The binder covers a patch of β-sheet and its bordering loops on the KH-like domain of the GTPase Der from Bacillus licheniformis. Aromatic side chains, valines and threonines line these strands, with arginines and lysines nearby.

Target sequence: MRVQTNILNDIIMDAVAMNPTPTHNGNRLKIYYATQVAVKPPTFVVFVNDPELMHFSYERFLENRIRDAFGFEGTPIRIFARARK

Starting design, a 94-residue minibinder: SNRKIDISFAETEIFGEGQVGYFSAIVKREDKDLMKKIVNSVLEEYKDKDVERQLNADPDGDDATVVVTLIGKEGVEKYIKEVRDKVEKRFLAQ

Backbone model:
């Protein structure tokens, strides 16, 4: 299933509003936008300021929000954080 | 022309049968709409290629950050590099 990019980004923004992004040593993870790059399995790239700030627990939180929003229950999905300049 | 741009290299990654290519650019906030116009014009040249074309442009204080993304099964590395170079050239020529 390929999801609509604007809906994906609304889900991400809502998730961040409910559970603020992590900080480490005064640096906060900033999520700029997300896009789907594959469908089998559904694979998403999240563009961020620093992928090192994307802790495993926050990545899983985003994964679960995406799964719940688009009905991927019981479906493996992949999420990767990538640096934006 | 007083155009200032801080533009990344084009990056390409493979995810199974899919490819994604992207780059980002930071411009002054007053240049955001100009950059959007230029990116859209360049992307239109690729409308007949088998790639999805995406543009994200958000203000960030005194700057704006623009991200350009291509998604497809093949040819993405070539196309995203071409798009990046055309966008940079045309923006600086303004």

All structures and effects on binding are computed estimates, untested by experiment. Each round edits the incumbent, the best design so far, and edits carry forward only when they improve on it. Residues belong to the binder unless identified as the target's.

## Round 1: D6E and S24R

Do D6E and S24R strengthen the binder's hold on the target?

Prediction: No, binding weakens. In the incumbent, loop residue Asp6 has no steady target contact, while Ser24 on strand 2 meets target Arg84 and hydrogen-bonds to the backbone of target Lys85. The variant cannot be placed reliably. Arginine may be repelled by this basic stretch, but neither edit is isolated.

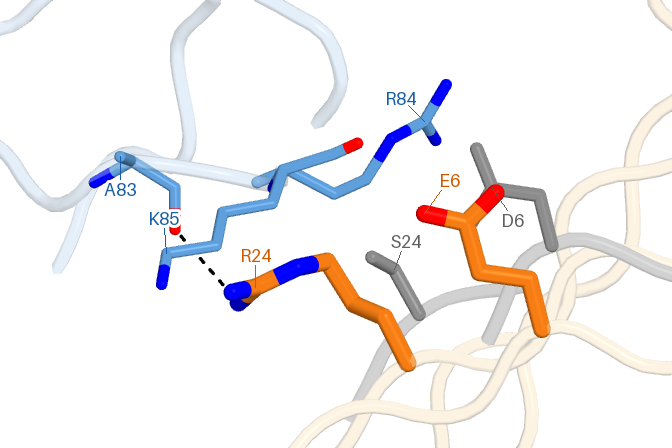
S24R and D6E near target Ala83, Arg84 and Lys85, with old side chains gray, new ones orange and target residues blue. Only one of the repeated predictions is pictured each time, with dashes for its possible hydrogen bonds; the description keeps to bonds found in a majority of the models.

## Round 2: D6E and S8D

Which way does affinity move with D6E and S8D?

Prediction: Downward. Loop residue Ser8 rests against target Lys85, so added negative charge looks attractive, yet the variant's pose is uncertain. Contacts do not explain the decline, and either edit could be responsible.

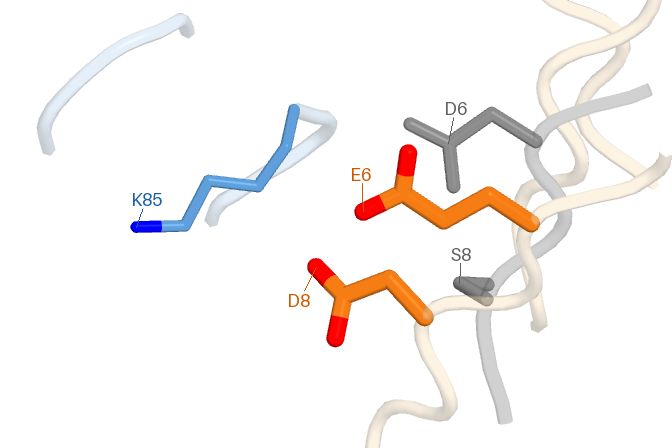
S8D and D6E with target Lys85.

## Round 3: Y22V

In your view, does Y22V push affinity up or down?

Prediction: Down. Tyr22 on strand 2 lies against target Phe47 and Arg82. No dependable pose emerges with valine, which is probably too short to replace the ring.

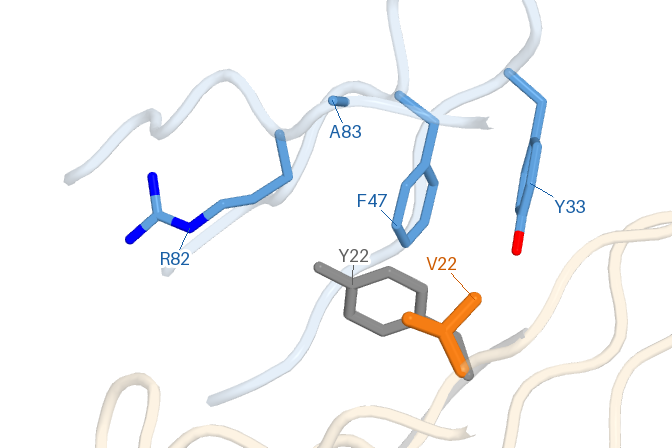
Y22V laid onto the earlier pose, near target Phe47 and Arg82.

## Round 4: F15I

Is F15I enhancing, neutral or detrimental for affinity?

Prediction: Detrimental. Phe15 on strand 1 covers target Val37, Thr43, Val45 and Phe80. The variant's placement is doubtful. Isoleucine may cover less of this largely nonpolar patch than the present interface needs.

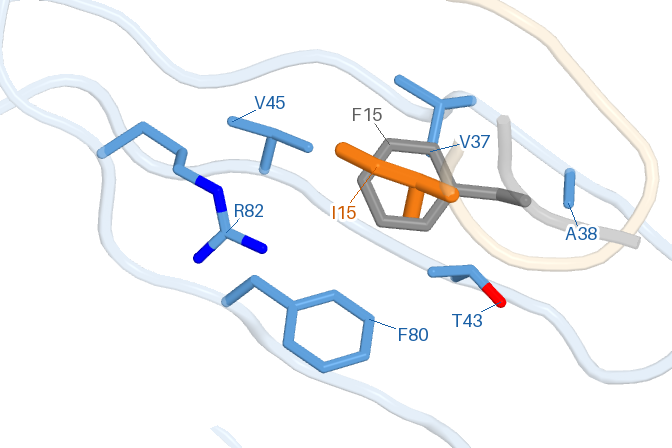
F15I beside target Val37, Thr43, Val45 and Phe80.

## Round 5: D58V

Does D58V tighten the binder's grip?

Prediction: Yes, binding strengthens. Asp58 on strand 3 only grazes target Tyr32, whereas valine settles against it, plausibly because a nonpolar side chain suits the ring better than a carboxylate does. Elsewhere, target Arg84 gains a salt bridge and a backbone hydrogen bond with Asp6, and trades contact with Thr65 for Ser8. Ser24 loses its bond to target Lys85. D58V joins the incumbent.

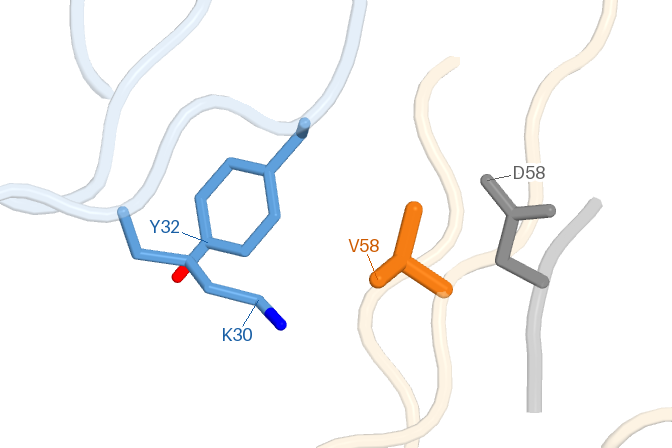
D58V beside target Lys30 and Tyr32.

## Round 6: I7E and Q54L

Where does affinity go with I7E and Q54L?

Prediction: Sharply downward. Loop residue Ile7 only brushes target Arg84, but Gln54 on strand 3 hydrogen-bonds to target Thr5, Tyr33 and Thr35. Leucine's side chain cannot form such bonds, a plausible cause, though the paired edits and an unreliable pose leave this open.

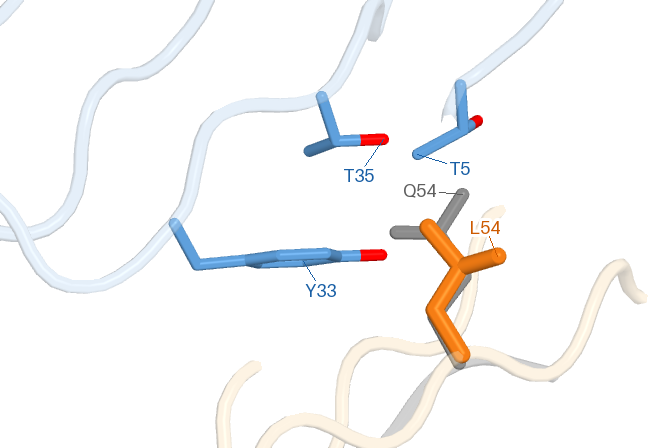
Q54L laid onto the earlier pose, near target Thr5, Tyr33 and Thr35.

## Round 7: N56E

Would you expect N56E to raise or lower affinity?

Prediction: Lower it. Asn56 on strand 3 sits against target Tyr33. A longer, charged side chain may suit that aromatic surface poorly, but the variant's contacts are too uncertain to tell.

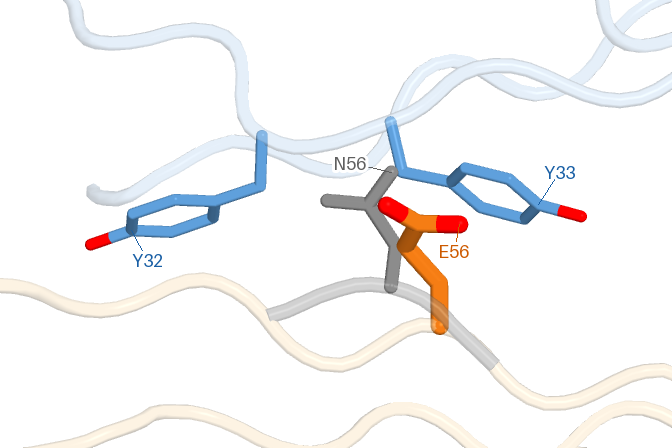
N56E beside target Tyr32 and Tyr33.

## Round 8: I71S

How would you classify I71S: enhancing, neutral or detrimental?

Prediction: Strongly detrimental. Ile71 on strand 4 touches target Thr35 and Val37. Small, polar serine presumably gives up that hydrophobic cover, and the variant finds no convincing position.

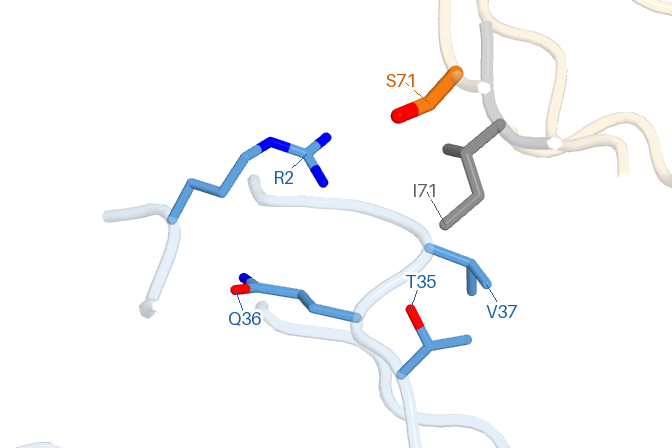
I71S beside target Thr35 and Val37.

## Round 9: S8L

Does S8L make the binder hold more firmly?

Prediction: No, binding gets much weaker. Ser8 now lies against target Arg84. The loop may lack room for leucine, but without a trustworthy pose the cause is unresolved.

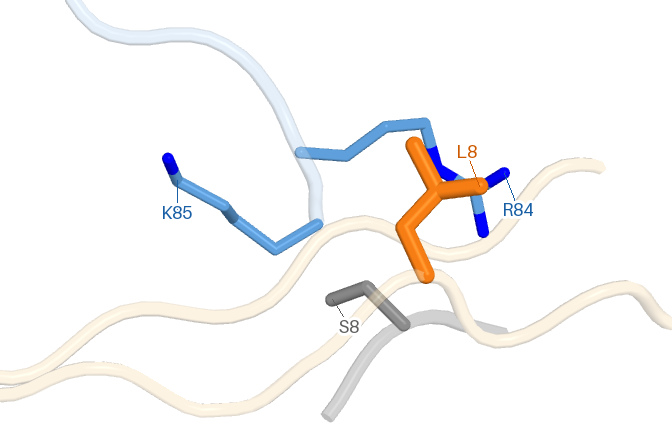
S8L laid onto the earlier pose, near target Arg84 and Lys85.

## Round 10: T65I and T69V

In which direction do T65I and T69V move affinity?

Prediction: Steeply upward. Both sit on strand 4. Ile65 keeps threonine's contact with target Tyr32. Thr69 only skims target Tyr33, Thr35 and Phe47, while Val69 presses against both rings. Replacing hydroxyl groups with hydrocarbon probably suits this aromatic face, although the credit cannot be divided. Asp60 also gains a salt bridge to target Lys30, while contacts with target Thr5, Thr35 and Lys85 are lost elsewhere. Both edits carry forward.

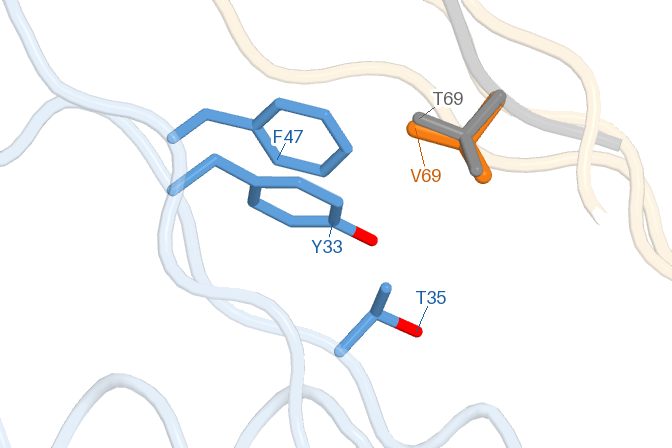
T69V beside target Tyr33, Thr35 and Phe47.

## Round 11: S24M

Do you think S24M sends affinity up or down?

Prediction: Up. Ser24 hydrogen-bonds to target Arg84 in the incumbent. Methionine exchanges that bond for close contact with target Tyr32, Phe47, Ala83 and Arg84, its flexible nonpolar chain apparently filling space that serine leaves empty. S24M is kept.

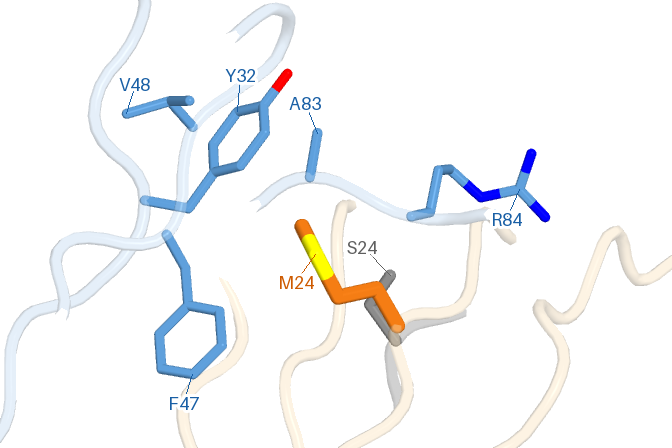
S24M among target Tyr32, Phe47, Ala83 and Arg84.

## Round 12: F15M

Is the effect of F15M enhancing, neutral or detrimental?

Prediction: Neutral. Methionine retains contact with target Val37, Val45 and Phe80 but loses target Thr43. New contacts may compensate: Glu17 reaches target Ala38 and Val39, and Ile71 meets target Val37. Phe15 stays.

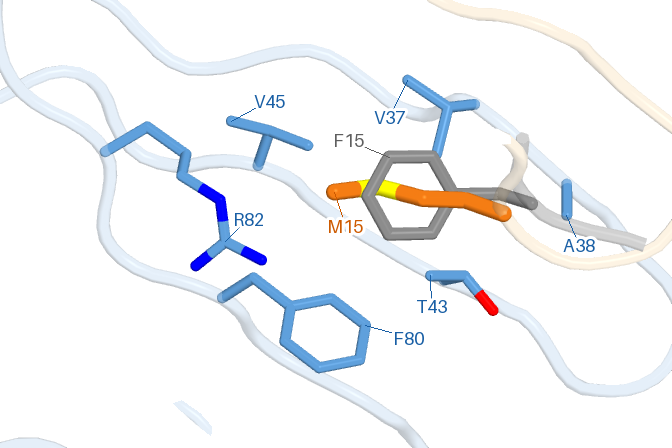
F15M beside target Val37, Thr43, Val45 and Phe80.

## Round 13: E11H and M24V

Do E11H and M24V strengthen binding?

Prediction: No, it weakens greatly. His11 on strand 1 preserves glutamate's contact with target Lys85 and adds a hydrogen bond to the backbone of target Arg84. Val24 still touches that arginine but loses target Tyr32, Phe47 and Ala83. Valine's short reach is the likelier cause, though it is not tested alone.

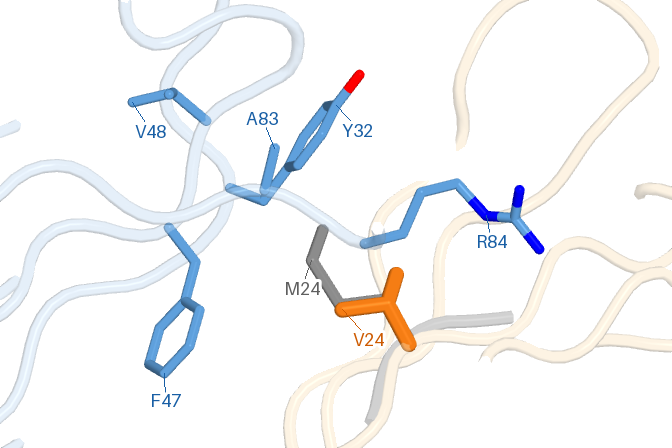
M24V with target Tyr32, Phe47, Ala83 and Arg84.

## Round 14: V69F

Which way does V69F shift affinity?

Prediction: Far downward. Phenylalanine keeps valine's contacts with target Tyr33 and Phe47 and adds target Thr35 and Val45. However, Val58, Asp60 and Val67 lose their packing against target Tyr32, Lys30 and Tyr33, respectively. The bulky ring may wedge the surfaces apart.

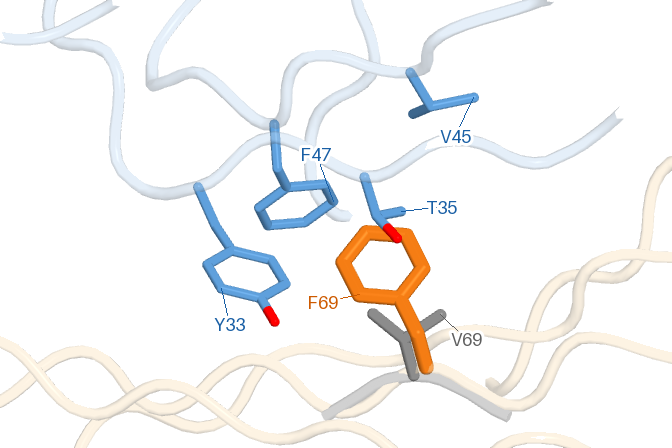
V69F among target Tyr33, Thr35, Val45 and Phe47.

## Round 15: I7Q

Would you say I7Q pushes affinity up or down?

Prediction: Neither, it seems. Both side chains only brush target Arg84, suggesting a peripheral role. Phe9 gains contact with target Lys85 without evident benefit, and the incumbent stands.

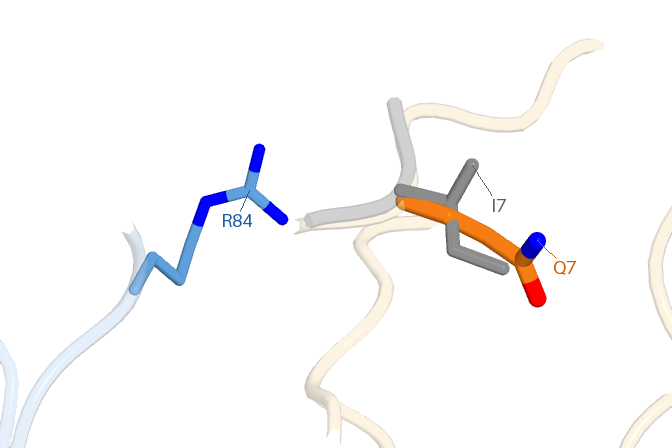
I7Q near target Arg84.

## Round 16: F9K

Does F9K count as enhancing, neutral or detrimental?

Prediction: Neutral. This loop position scarcely reaches target Lys85 with either residue, which may be why such different chemistry is tolerated. Phe9 remains.

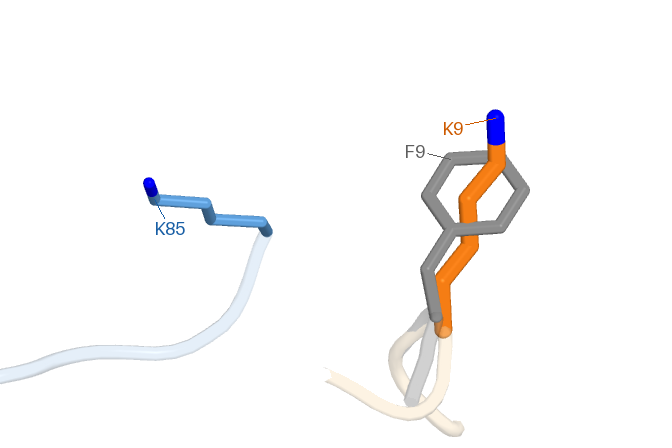
F9K near target Lys85.

## Round 17: F15Y

Does F15Y improve the binder's hold?

Prediction: No, binding stays roughly level. Tyrosine covers the same patch as phenylalanine and adds a hydrogen bond to target Arg82, which may merely replace bonds to water. The edit is not kept.

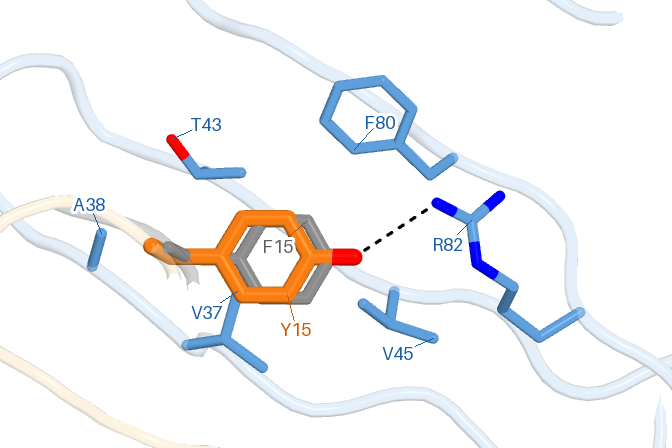
F15Y beside target Val37, Val45, Phe80 and Arg82.

## Round 18: N56M and I65L

Where do N56M and I65L take affinity?

Prediction: Downward. Met56 still touches target Tyr33 but lacks asparagine's hydrogen bond to the backbone of target Tyr32. Leu65, like isoleucine, contacts target Tyr32, while Val58 and Asp60 lose packing against target Tyr32 and Lys30. The missing bond, the altered branching or both could be responsible.

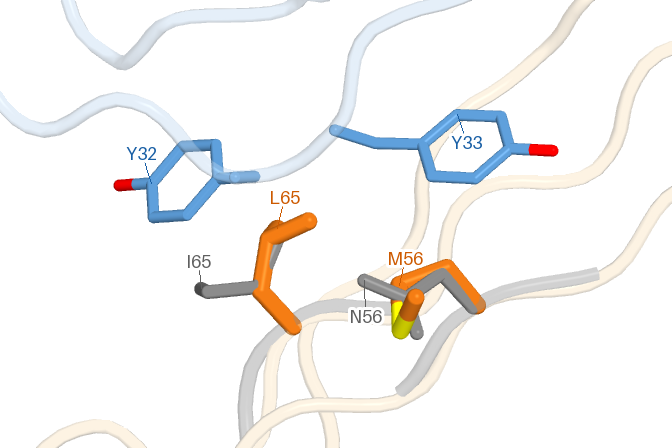
N56M and I65L beside target Tyr32 and Tyr33.

## Round 19: F15I and M24L

In your opinion, do F15I and M24L raise or lower affinity?

Prediction: Neither, apparently. Ile15 loses target Val45 and Leu24 loses target Ala83, but each keeps its other contacts. F15I alone is unfavorable in round 4, so either the remodeled interface tolerates it or M24L offsets it. Neither edit is kept.

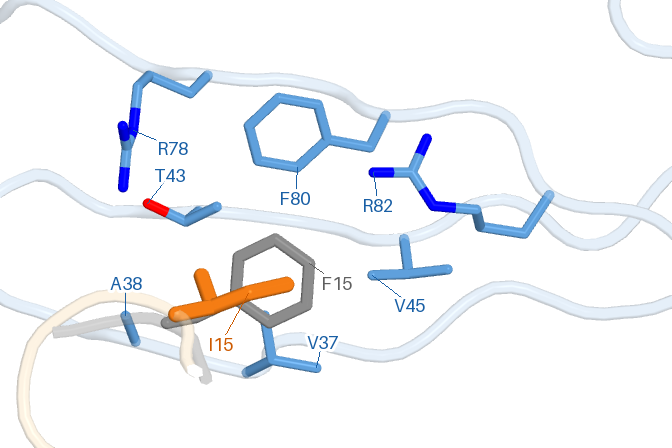
F15I beside target Val37, Thr43, Val45 and Phe80.

## What the target wants

The best design carries S24M, D58V, T65I and T69V, and is predicted to bind far better than the start.

Final sequence: SNRKIDISFAETEIFGEGQVGYFMAIVKREDKDLMKKIVNSVLEEYKDKDVERQLNAVPDGDDAIVVVVLIGKEGVEKYIKEVRDKVEKRFLAQ

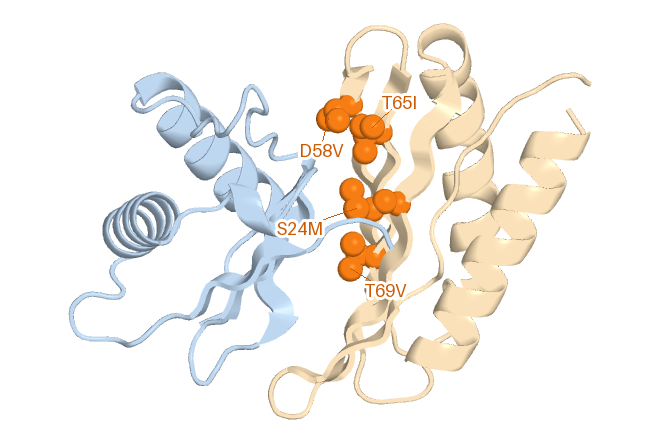
The final complex, with the target pale blue, the binder pale orange and side chains that differ from the start as orange spheres.

The predictions favor a closely fitted nonpolar surface over target Tyr32, Tyr33 and Phe47, supplied by binder Tyr22, Met24, Val58, Ile65, Val67 and Val69. Size matters: position 24 appears to need the reach of methionine or leucine, whereas position 69 prefers compact valine to phenylalanine. Near target Val37, they favor isoleucine at 71 and a sizeable, mostly nonpolar residue at 15, where phenylalanine, methionine and tyrosine perform alike.

Around this core, the models support keeping the hydrogen-bonding amides Gln54 and Asn56. Binder Asp6, Glu13, Glu52 and Asp60 pair with target Arg84, Arg82, Arg2 and Lys30, respectively, although no round isolates these salt bridges. Loop positions 7 and 9 tolerate glutamine and lysine, while position 8 fares best as serine. The predictions argue against shrinking Tyr22 or Ile71, adding bulk at 8 or 69, and placing glutamate at 56.